Substitutions in a nanobody against a Thermoactinomyces FeS cluster biogenesis domain-containing protein

The target was an FeS cluster biogenesis domain-containing protein from Thermoactinomyces.

Target sequence: MEISDLAAGKLHWLLYQEQQSENHPLGVKIVSLTSGCNSPVYALEITETDPACEQENIKGIPFMWQAGEKEWIQGLKIDYDPVRRKFSLTHQHPPRMPDCPIA

Starting nanobody, numbered sequentially along the chain: QVQLQESGGGLVQPGGSLRLSCAASGSTDGIVIMGWYRQVPGKERELVATIYINGKTFFADSARGRFTISRGNAKNTVYLQMNNLKPEDTAVYYCWSIDEDDPDAPTWGQGTQVTVSS

The two are predicted to dock like this:
């Protein structure tokens, strides 16, 4: 899993902001959103670190994800667009989708 | 506008120590995060350590246990103490900072060379 310098800086900023009101250690959870027959969608969630999740420290950021999803996660590239103020999570080689019924 | 100036780089033997300094100047009142990246030529930049204005610190696995990060008395200076240096620590070290008024545009220093060689 790779993260750009700009995305890493933005995540540190968001962690700093959230940590002001929290006494627990925080991390960045990668959440896979189901989209049916569409390409998989990922989101980032800042939340309390969870020892049940798999974890990886990248550029000082504690990333975590649900156990068993490493194949989906390891190829992600995380970037940040400061004009649109959005993260992008993309794959160079996305994992195969489950078979979909043909409508 | 914030400007960052690194100092303290140089040539040191394996097992030696260096202390890097980063001084922020200009409109520094909004700086809430400072830290250090390093880059070996031909490789991606690697985070080494960060420090938040509230004192919380983060370290890359490669730095944990050997490096410490601290803020100076003026609060606009950050130090990276590097102990037990190894040849693989050879890189250009960059200071960076995040201002709460423009968090989408981090500020970077010009870099200081650290060379660990016998």
């Amino acid at each position: 899993m790779e993260i750009s310098d700009l995305a890493a800086g933005k995540l540190h900023w968001l962690l700093y902001q959230e940590q002001q009101s929290e006494n627990h250690p925080l991390g960045v959870k990668i959440v896979s959103l189901t989209s049916g027959c569409n390409s998989p969608v990922y989101a980032l969630e800042i939340t309390e670190t969870d020892p049940a999740c798999e974890q990886e420290n990248i550029k000082g950021i504690p990333f975590m994800w649900q156990a068993g999803e490493k194949e989906w996660i390891q190829g992600l590239k995380i970037d940040y667009d400061p004009v649109r103020r959005k993260f992008s999570l993309t794959h160079q080689h996305p994992p195969r989708m489950p078979d979909c019924p043909i409508a | 506008q914030v400007q960052l100036q690194e100092s303290g780089g140089g040539l040191v033997q394996p097992g030696g120590s260096l202390r890097l300094s980063c001084a922020a100047s200009g409109s520094t009142d909004g700086i809430v995060i400072m830290g250090w990246y390093r880059q070996v030529p031909g490789k991606e930049r690697e985070l080494v350590a960060t420090i938040y204005i509230n004192g919380k610190t983060f370290f890359a696995d490669s730095a944990r246990g050997r490096f410490t990060i601290s803020r100076g008395n003026a609060k606009n200076t950050v130090y990276l103490q590097m102990n037990n240096l190894k040849p693989e620590d050879t890189a250009v070290y960059y200071c960076w900072s995040i201002d709460e008024d423009d968090p989408d545009a981090p500020t970077w220093g010009q870099g200081t060379q650290v060379t660990v060689s016998s």

All structures and binding effects described here were predicted by computation, not measured.

The first design put arginine in place of Lys56 and glutamine in place of Ile98 in the nanobody. Its predicted affinity fell far below that of the starting sequence, the initial reference. Lys56 in CDR2 had rested against target Gln19, and Ile98 in CDR3 against target Gly9 and Trp13. The variant could not be placed reliably, perhaps because a polar amide suited that nonpolar helix surface poorly.

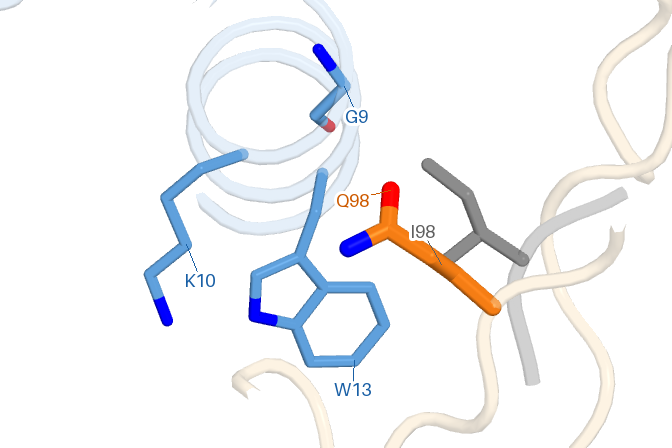
Glutamine (new side chain, orange) in place of Ile98 (old side chain, gray), with target Gly9, Lys10 and Trp13 in blue. Throughout, dashed lines are the polar contacts of just the one model drawn; the discussion ignores those that don't recur across predictions.

The predicted outcome of glutamine in place of Thr50 and histidine in place of Ile98 was a large loss of binding. Thr50 had sat against target His12, along the helix from the Ile98 contacts. No dependable complex emerged; crowding at position 50 and added polarity at 98 were both plausible causes.

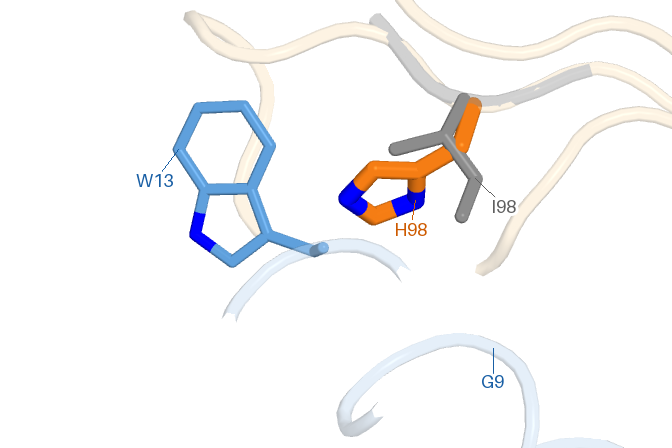
Histidine in place of Ile98, overlaid on the reference pose, with target Gly9 and Trp13.

With methionine in place of Tyr52 and tyrosine in place of Phe58, modelled binding was much weaker than for the reference. Tyr52 in CDR2 had hydrogen-bonded to the side chain and backbone of target His12 and leaned on Tyr16, while Phe58 also touched His12. The new binding mode was uncertain, but methionine lacks the ring and hydroxyl that probably supported the Tyr52 interactions.

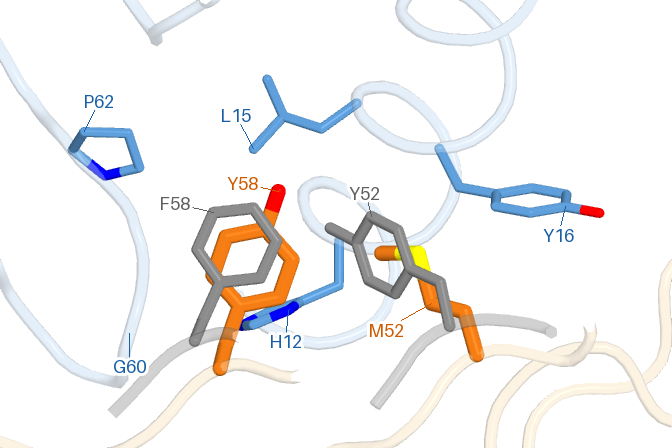
Methionine in place of Tyr52 and tyrosine in place of Phe58, with target His12, Leu15, Tyr16, Gly60 and Pro62.

Asparagine in place of Ile33 and tyrosine in place of Asp104 left predicted affinity greatly diminished. Ile33 in CDR1 had contacted target His12 and Tyr16. Asp104 in CDR3 had formed salt bridges with target Lys10 and Arg85 and a hydrogen bond to Tyr80. The variant had no well-defined placement, which could reflect the missing negative charge, the more polar residue at 33, or both.

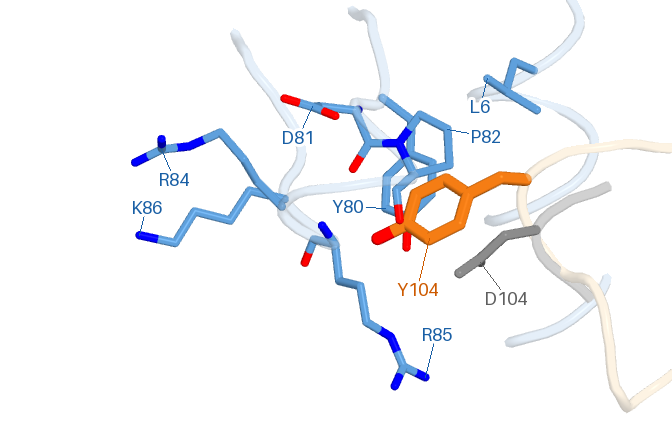
Tyrosine in place of Asp104, overlaid on the reference pose, near target Leu6, Tyr80, Pro82 and Arg85.

For the variant with threonine in place of both Ile33 and Trp96, computed affinity declined sharply. Trp96 in CDR3 had covered target Gly9 and His12. No trustworthy arrangement was found, and the small threonines may have offered too little nonpolar surface to the helix.

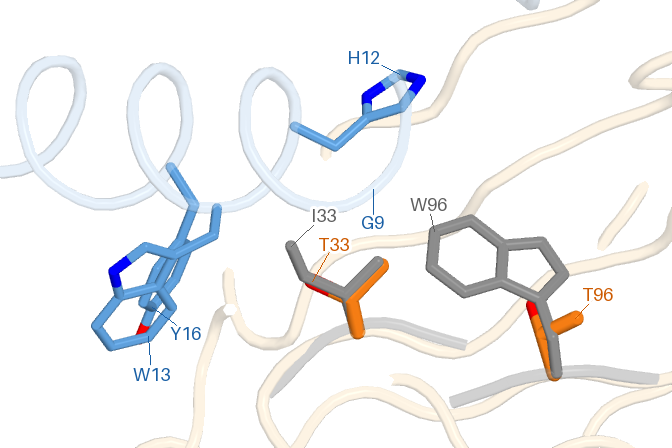
Threonine in place of Ile33 and Trp96, overlaid on the reference pose, with target Gly9, His12, Trp13 and Tyr16.

The outcome of isoleucine in place of Thr50 and arginine in place of Tyr52 was a heavy loss in predicted engagement. Both original residues had met target His12, and the new contacts could not be established. A flexible, charged arginine was probably a poor stand-in for a ring lying against target Tyr16, though the isoleucine may also have contributed.

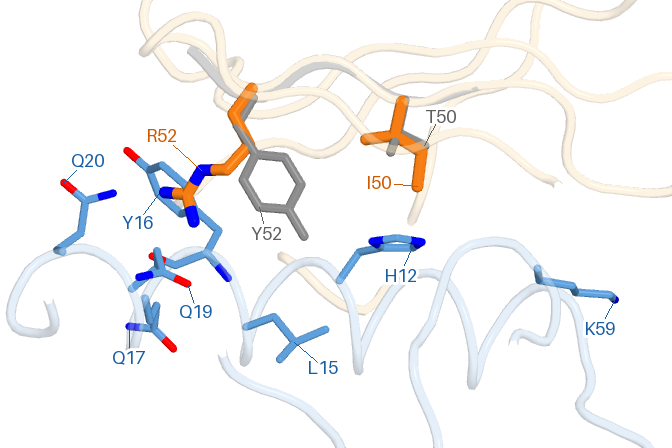
Arginine in place of Tyr52 and isoleucine in place of Thr50, overlaid on the reference pose, near target His12, Leu15, Tyr16 and Lys59.

With histidine in place of Thr50 and leucine in place of Glu100, binding was predicted to be far weaker. Glu100 in CDR3 had lain against target Trp13. This design also lacked a credible bound structure. Every enlargement of Thr50 had accompanied a loss, hinting at limited room beside target His12, although none was tested alone.

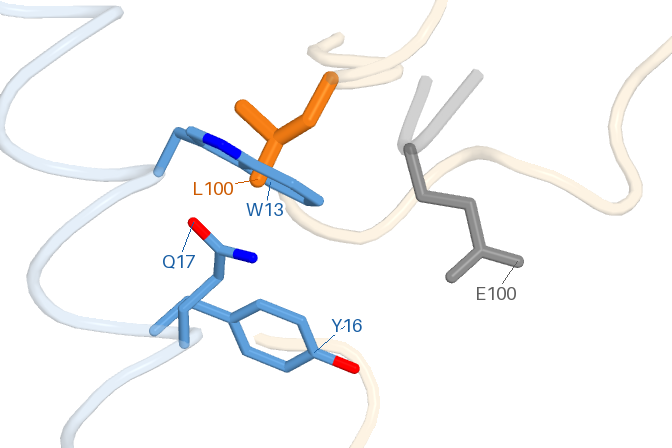
Leucine in place of Glu100, overlaid on the reference pose, with target Trp13, Tyr16 and Gln17.

Leucine in place of Ile53 and arginine in place of Asp101 improved predicted affinity, and this design became the reference. Leu53 in CDR2 rested on target Tyr16 as isoleucine had, and position 101 in CDR3 made no persistent target contact before or after. The contacts did not explain the gain.

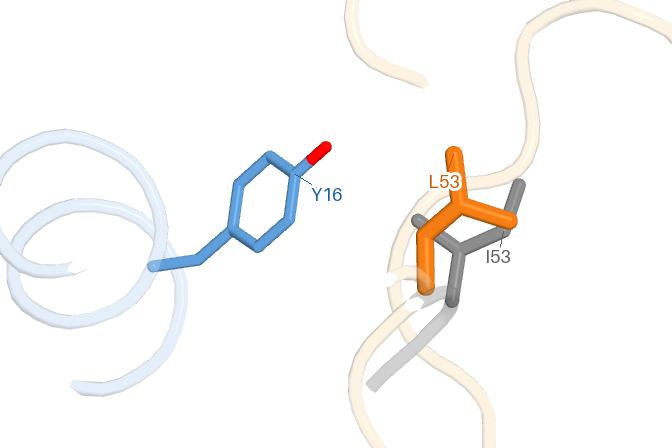
Leucine in place of Ile53, with target Tyr16.

For the design with arginine in place of Phe58 and glycine in place of Asp104, predicted affinity dropped steeply. Phe58 had contacted target His12, Gly60 and Pro62 in the new reference, and arginine lost Pro62. Gly104 only grazed target Leu6 and Tyr80, giving up the aspartate's salt bridges and hydrogen bond. Binder Val32 and Glu100 also left target Trp13, and binder Tyr52 lost its bond to the His12 backbone. Gains elsewhere, including binder Trp108 against target Asp5, apparently did not compensate.

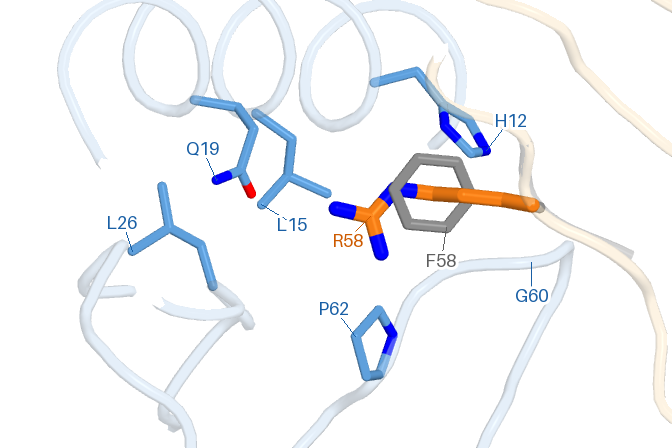
Arginine in place of Phe58, near target His12, Leu15, Gly60 and Pro62.

The computed outcome of methionine in place of Phe58 and leucine in place of Pro106 was improved binding, and both were carried forward. Met58 kept the contacts with target His12, Gly60 and Pro62. In CDR3, Pro106 had only brushed target Leu6, whereas leucine settled against Asp5 and Leu6. Binder Tyr37 and Asn54 also gained contact with target Lys59 and Tyr16, respectively. Fuller packing may have helped, but the substitutions' effects could not be separated.

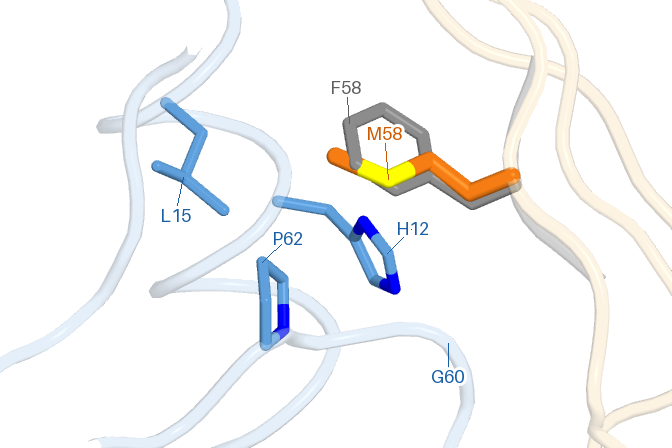
Methionine in place of Phe58, with target His12, Leu15, Gly60 and Pro62.

With tyrosine in place of Val32 and phenylalanine in place of Leu106, expected binding was much weaker than for the new reference. Val32 in CDR1 had fitted against target Trp13 and Tyr16, and Leu106 against the start of the helix. No reliable complex was obtained, possibly because one or both rings were too bulky for these sites.

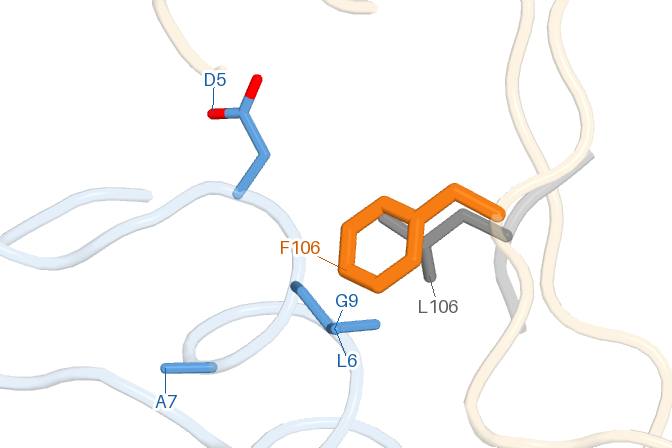
Phenylalanine in place of Leu106, overlaid on the reference pose, with target Asp5, Leu6, Ala7 and Gly9.

Glutamate in place of Thr57 and leucine in place of Ile98 raised predicted affinity, making this design the reference. Neither residue at binder position 57 touched the target consistently. Leu98 stayed on target Trp13 but lost Gly9. Binder Lys56 lost a hydrogen bond to target Gln19, and binder Leu106 no longer met target Asp5. Leucine preserved the hydrophobic character of position 98, but the contact changes offered no reason for the improvement.

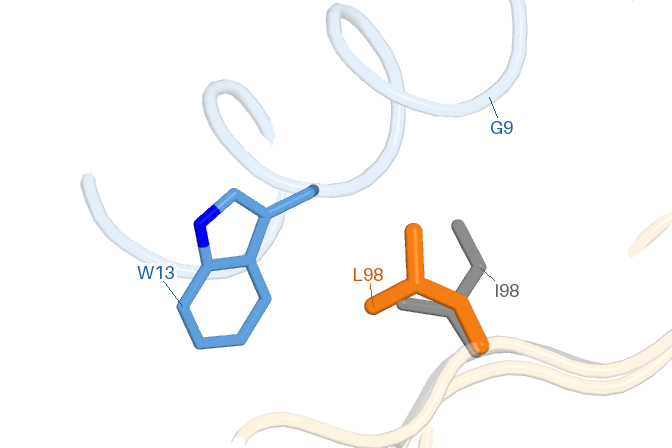
Leucine in place of Ile98, with target Gly9 and Trp13.

For the variant with phenylalanine in place of Met58 and isoleucine in place of Leu98, computed affinity declined. Phenylalanine met the same target residues as methionine, isoleucine regained target Gly9, and binder Tyr52 recovered its backbone hydrogen bond. However, framework residues Tyr37 and Trp108 lost their respective contacts with target Lys59 and Asp5, which may have outweighed the gains.

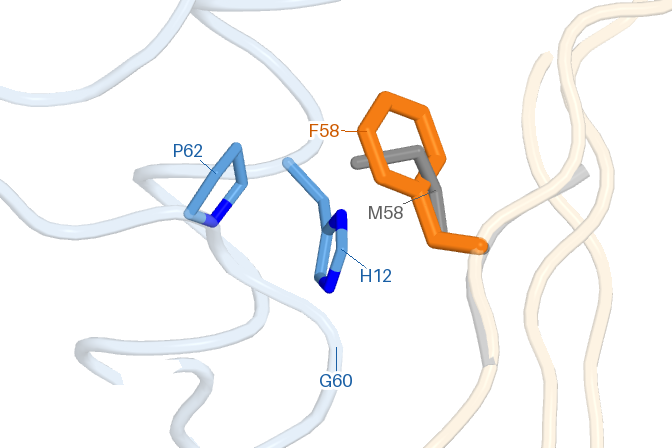
Phenylalanine in place of Met58, with target His12, Gly60 and Pro62.

The outcome of phenylalanine in place of Met58 and proline in place of Leu106 was a large predicted loss. This time Phe58 missed target Pro62, while Pro106 still touched target Leu6 and some contacts were gained elsewhere. These modest shifts did not account for so large a drop, though the result agreed with the earlier gain from the opposite pair of substitutions.

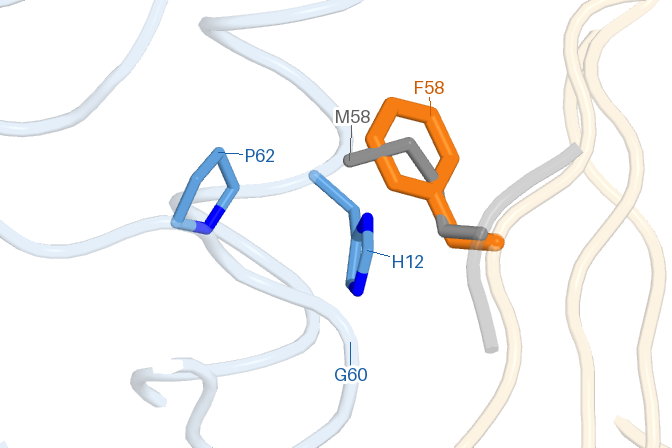
Phenylalanine in place of Met58, beside target His12, Gly60 and Pro62.

With aspartate in place of Leu98 and asparagine in place of Glu100, modelled binding was far weaker. Both original side chains had lain against target Trp13, and the variant's position was unresolved. A short, charged aspartate probably matched the indole ring poorly, in line with the earlier polar substitutions at 98.

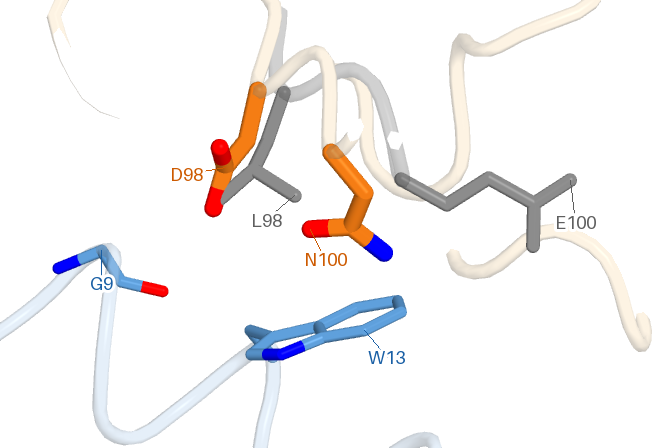
Aspartate in place of Leu98 and asparagine in place of Glu100, overlaid on the reference pose, with target Gly9 and Trp13.

Asparagine in place of Met58 and tryptophan in place of Glu100 greatly diminished expected affinity. No convincing binding mode remained. Asparagine may have been too short and polar to span target His12, Gly60 and Pro62, or tryptophan too large beside target Trp13.

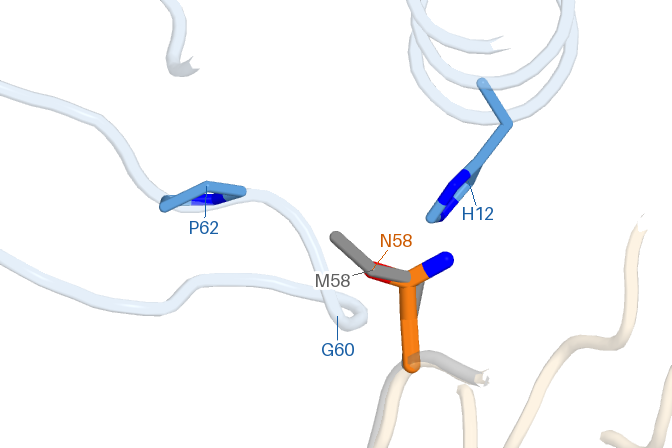
Asparagine in place of Met58, with target His12, Gly60 and Pro62.

For the design with isoleucine in place of Leu53 and valine in place of Glu100, predicted affinity fell markedly. The new residues still met target Tyr16 and Trp13, respectively. Binder Tyr52 lost target Leu15, while binder Arg45 and Leu106 gained packing against target Asp5 and Gly9. The size of the loss was not evident from these contacts.

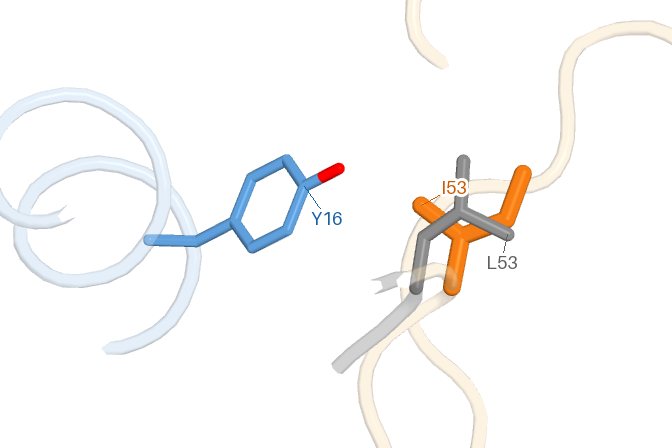
Isoleucine in place of Leu53, with target Tyr16.

The predicted outcome of methionine in place of Phe59 and proline in place of Leu98 was a severe loss of binding. Binder Phe59 had made a backbone hydrogen bond with target Asn57, and Leu98 had rested on target Trp13. The variant could not be positioned with confidence. Proline restricts the backbone and may have distorted CDR3, though an effect of the methionine could not be excluded.

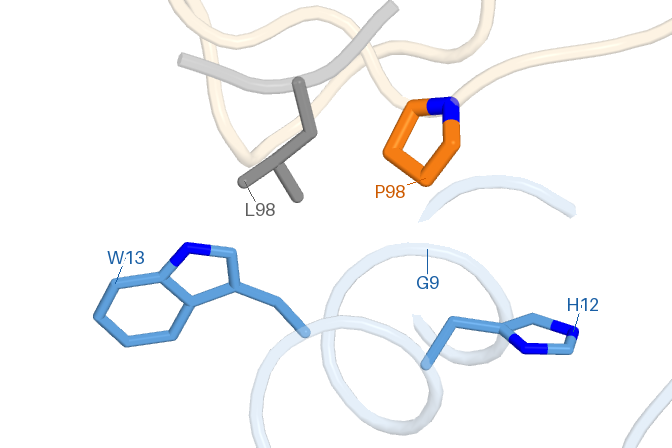
Proline in place of Leu98, with target Gly9, His12 and Trp13.

The best design overall carried Leu53, Glu57, Met58, Leu98, Arg101 and Leu106. It was predicted to bind far better than the starting nanobody, with a confidently modelled interface.

Final sequence: QVQLQESGGGLVQPGGSLRLSCAASGSTDGIVIMGWYRQVPGKERELVATIYLNGKEMFADSARGRFTISRGNAKNTVYLQMNNLKPEDTAVYYCWSLDERDPDALTWGQGTQVTVSS

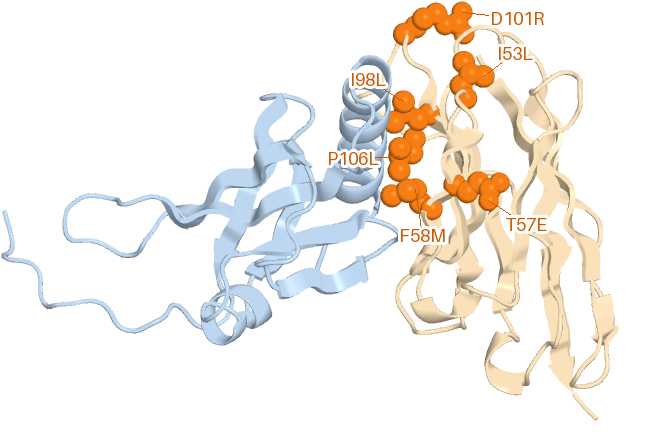
The final complex, with the target in pale blue, the binder in pale orange and side chains that differ from the start as orange spheres.

Because substitutions came in pairs, preferences at single positions remained inferences. The predictions favored nonpolar cover along the target helix: Leu106 on target Leu6, Trp96 on Gly9, and Val32, Ile33, Leu53 and Leu98 across the rings of target His12, Trp13 and Tyr16. They also favored a flexible, nonpolar methionine at 58, reaching from target His12 to Gly60 and Pro62. Around this packing, they favored keeping binder Tyr52 hydrogen-bonded to target His12, and an acidic Asp104 facing target Lys10, Arg85 and Tyr80. The salt bridge from framework Arg45 to target Asp5 persisted but was never tested.

The predictions disfavored designs with polar residues or proline at 98, smaller polar residues at 33 or 96, larger residues at 50, or aromatic rings at 32 and 106 together. Every design that replaced Tyr52, Glu100 or Asp104 was predicted to bind much more weakly.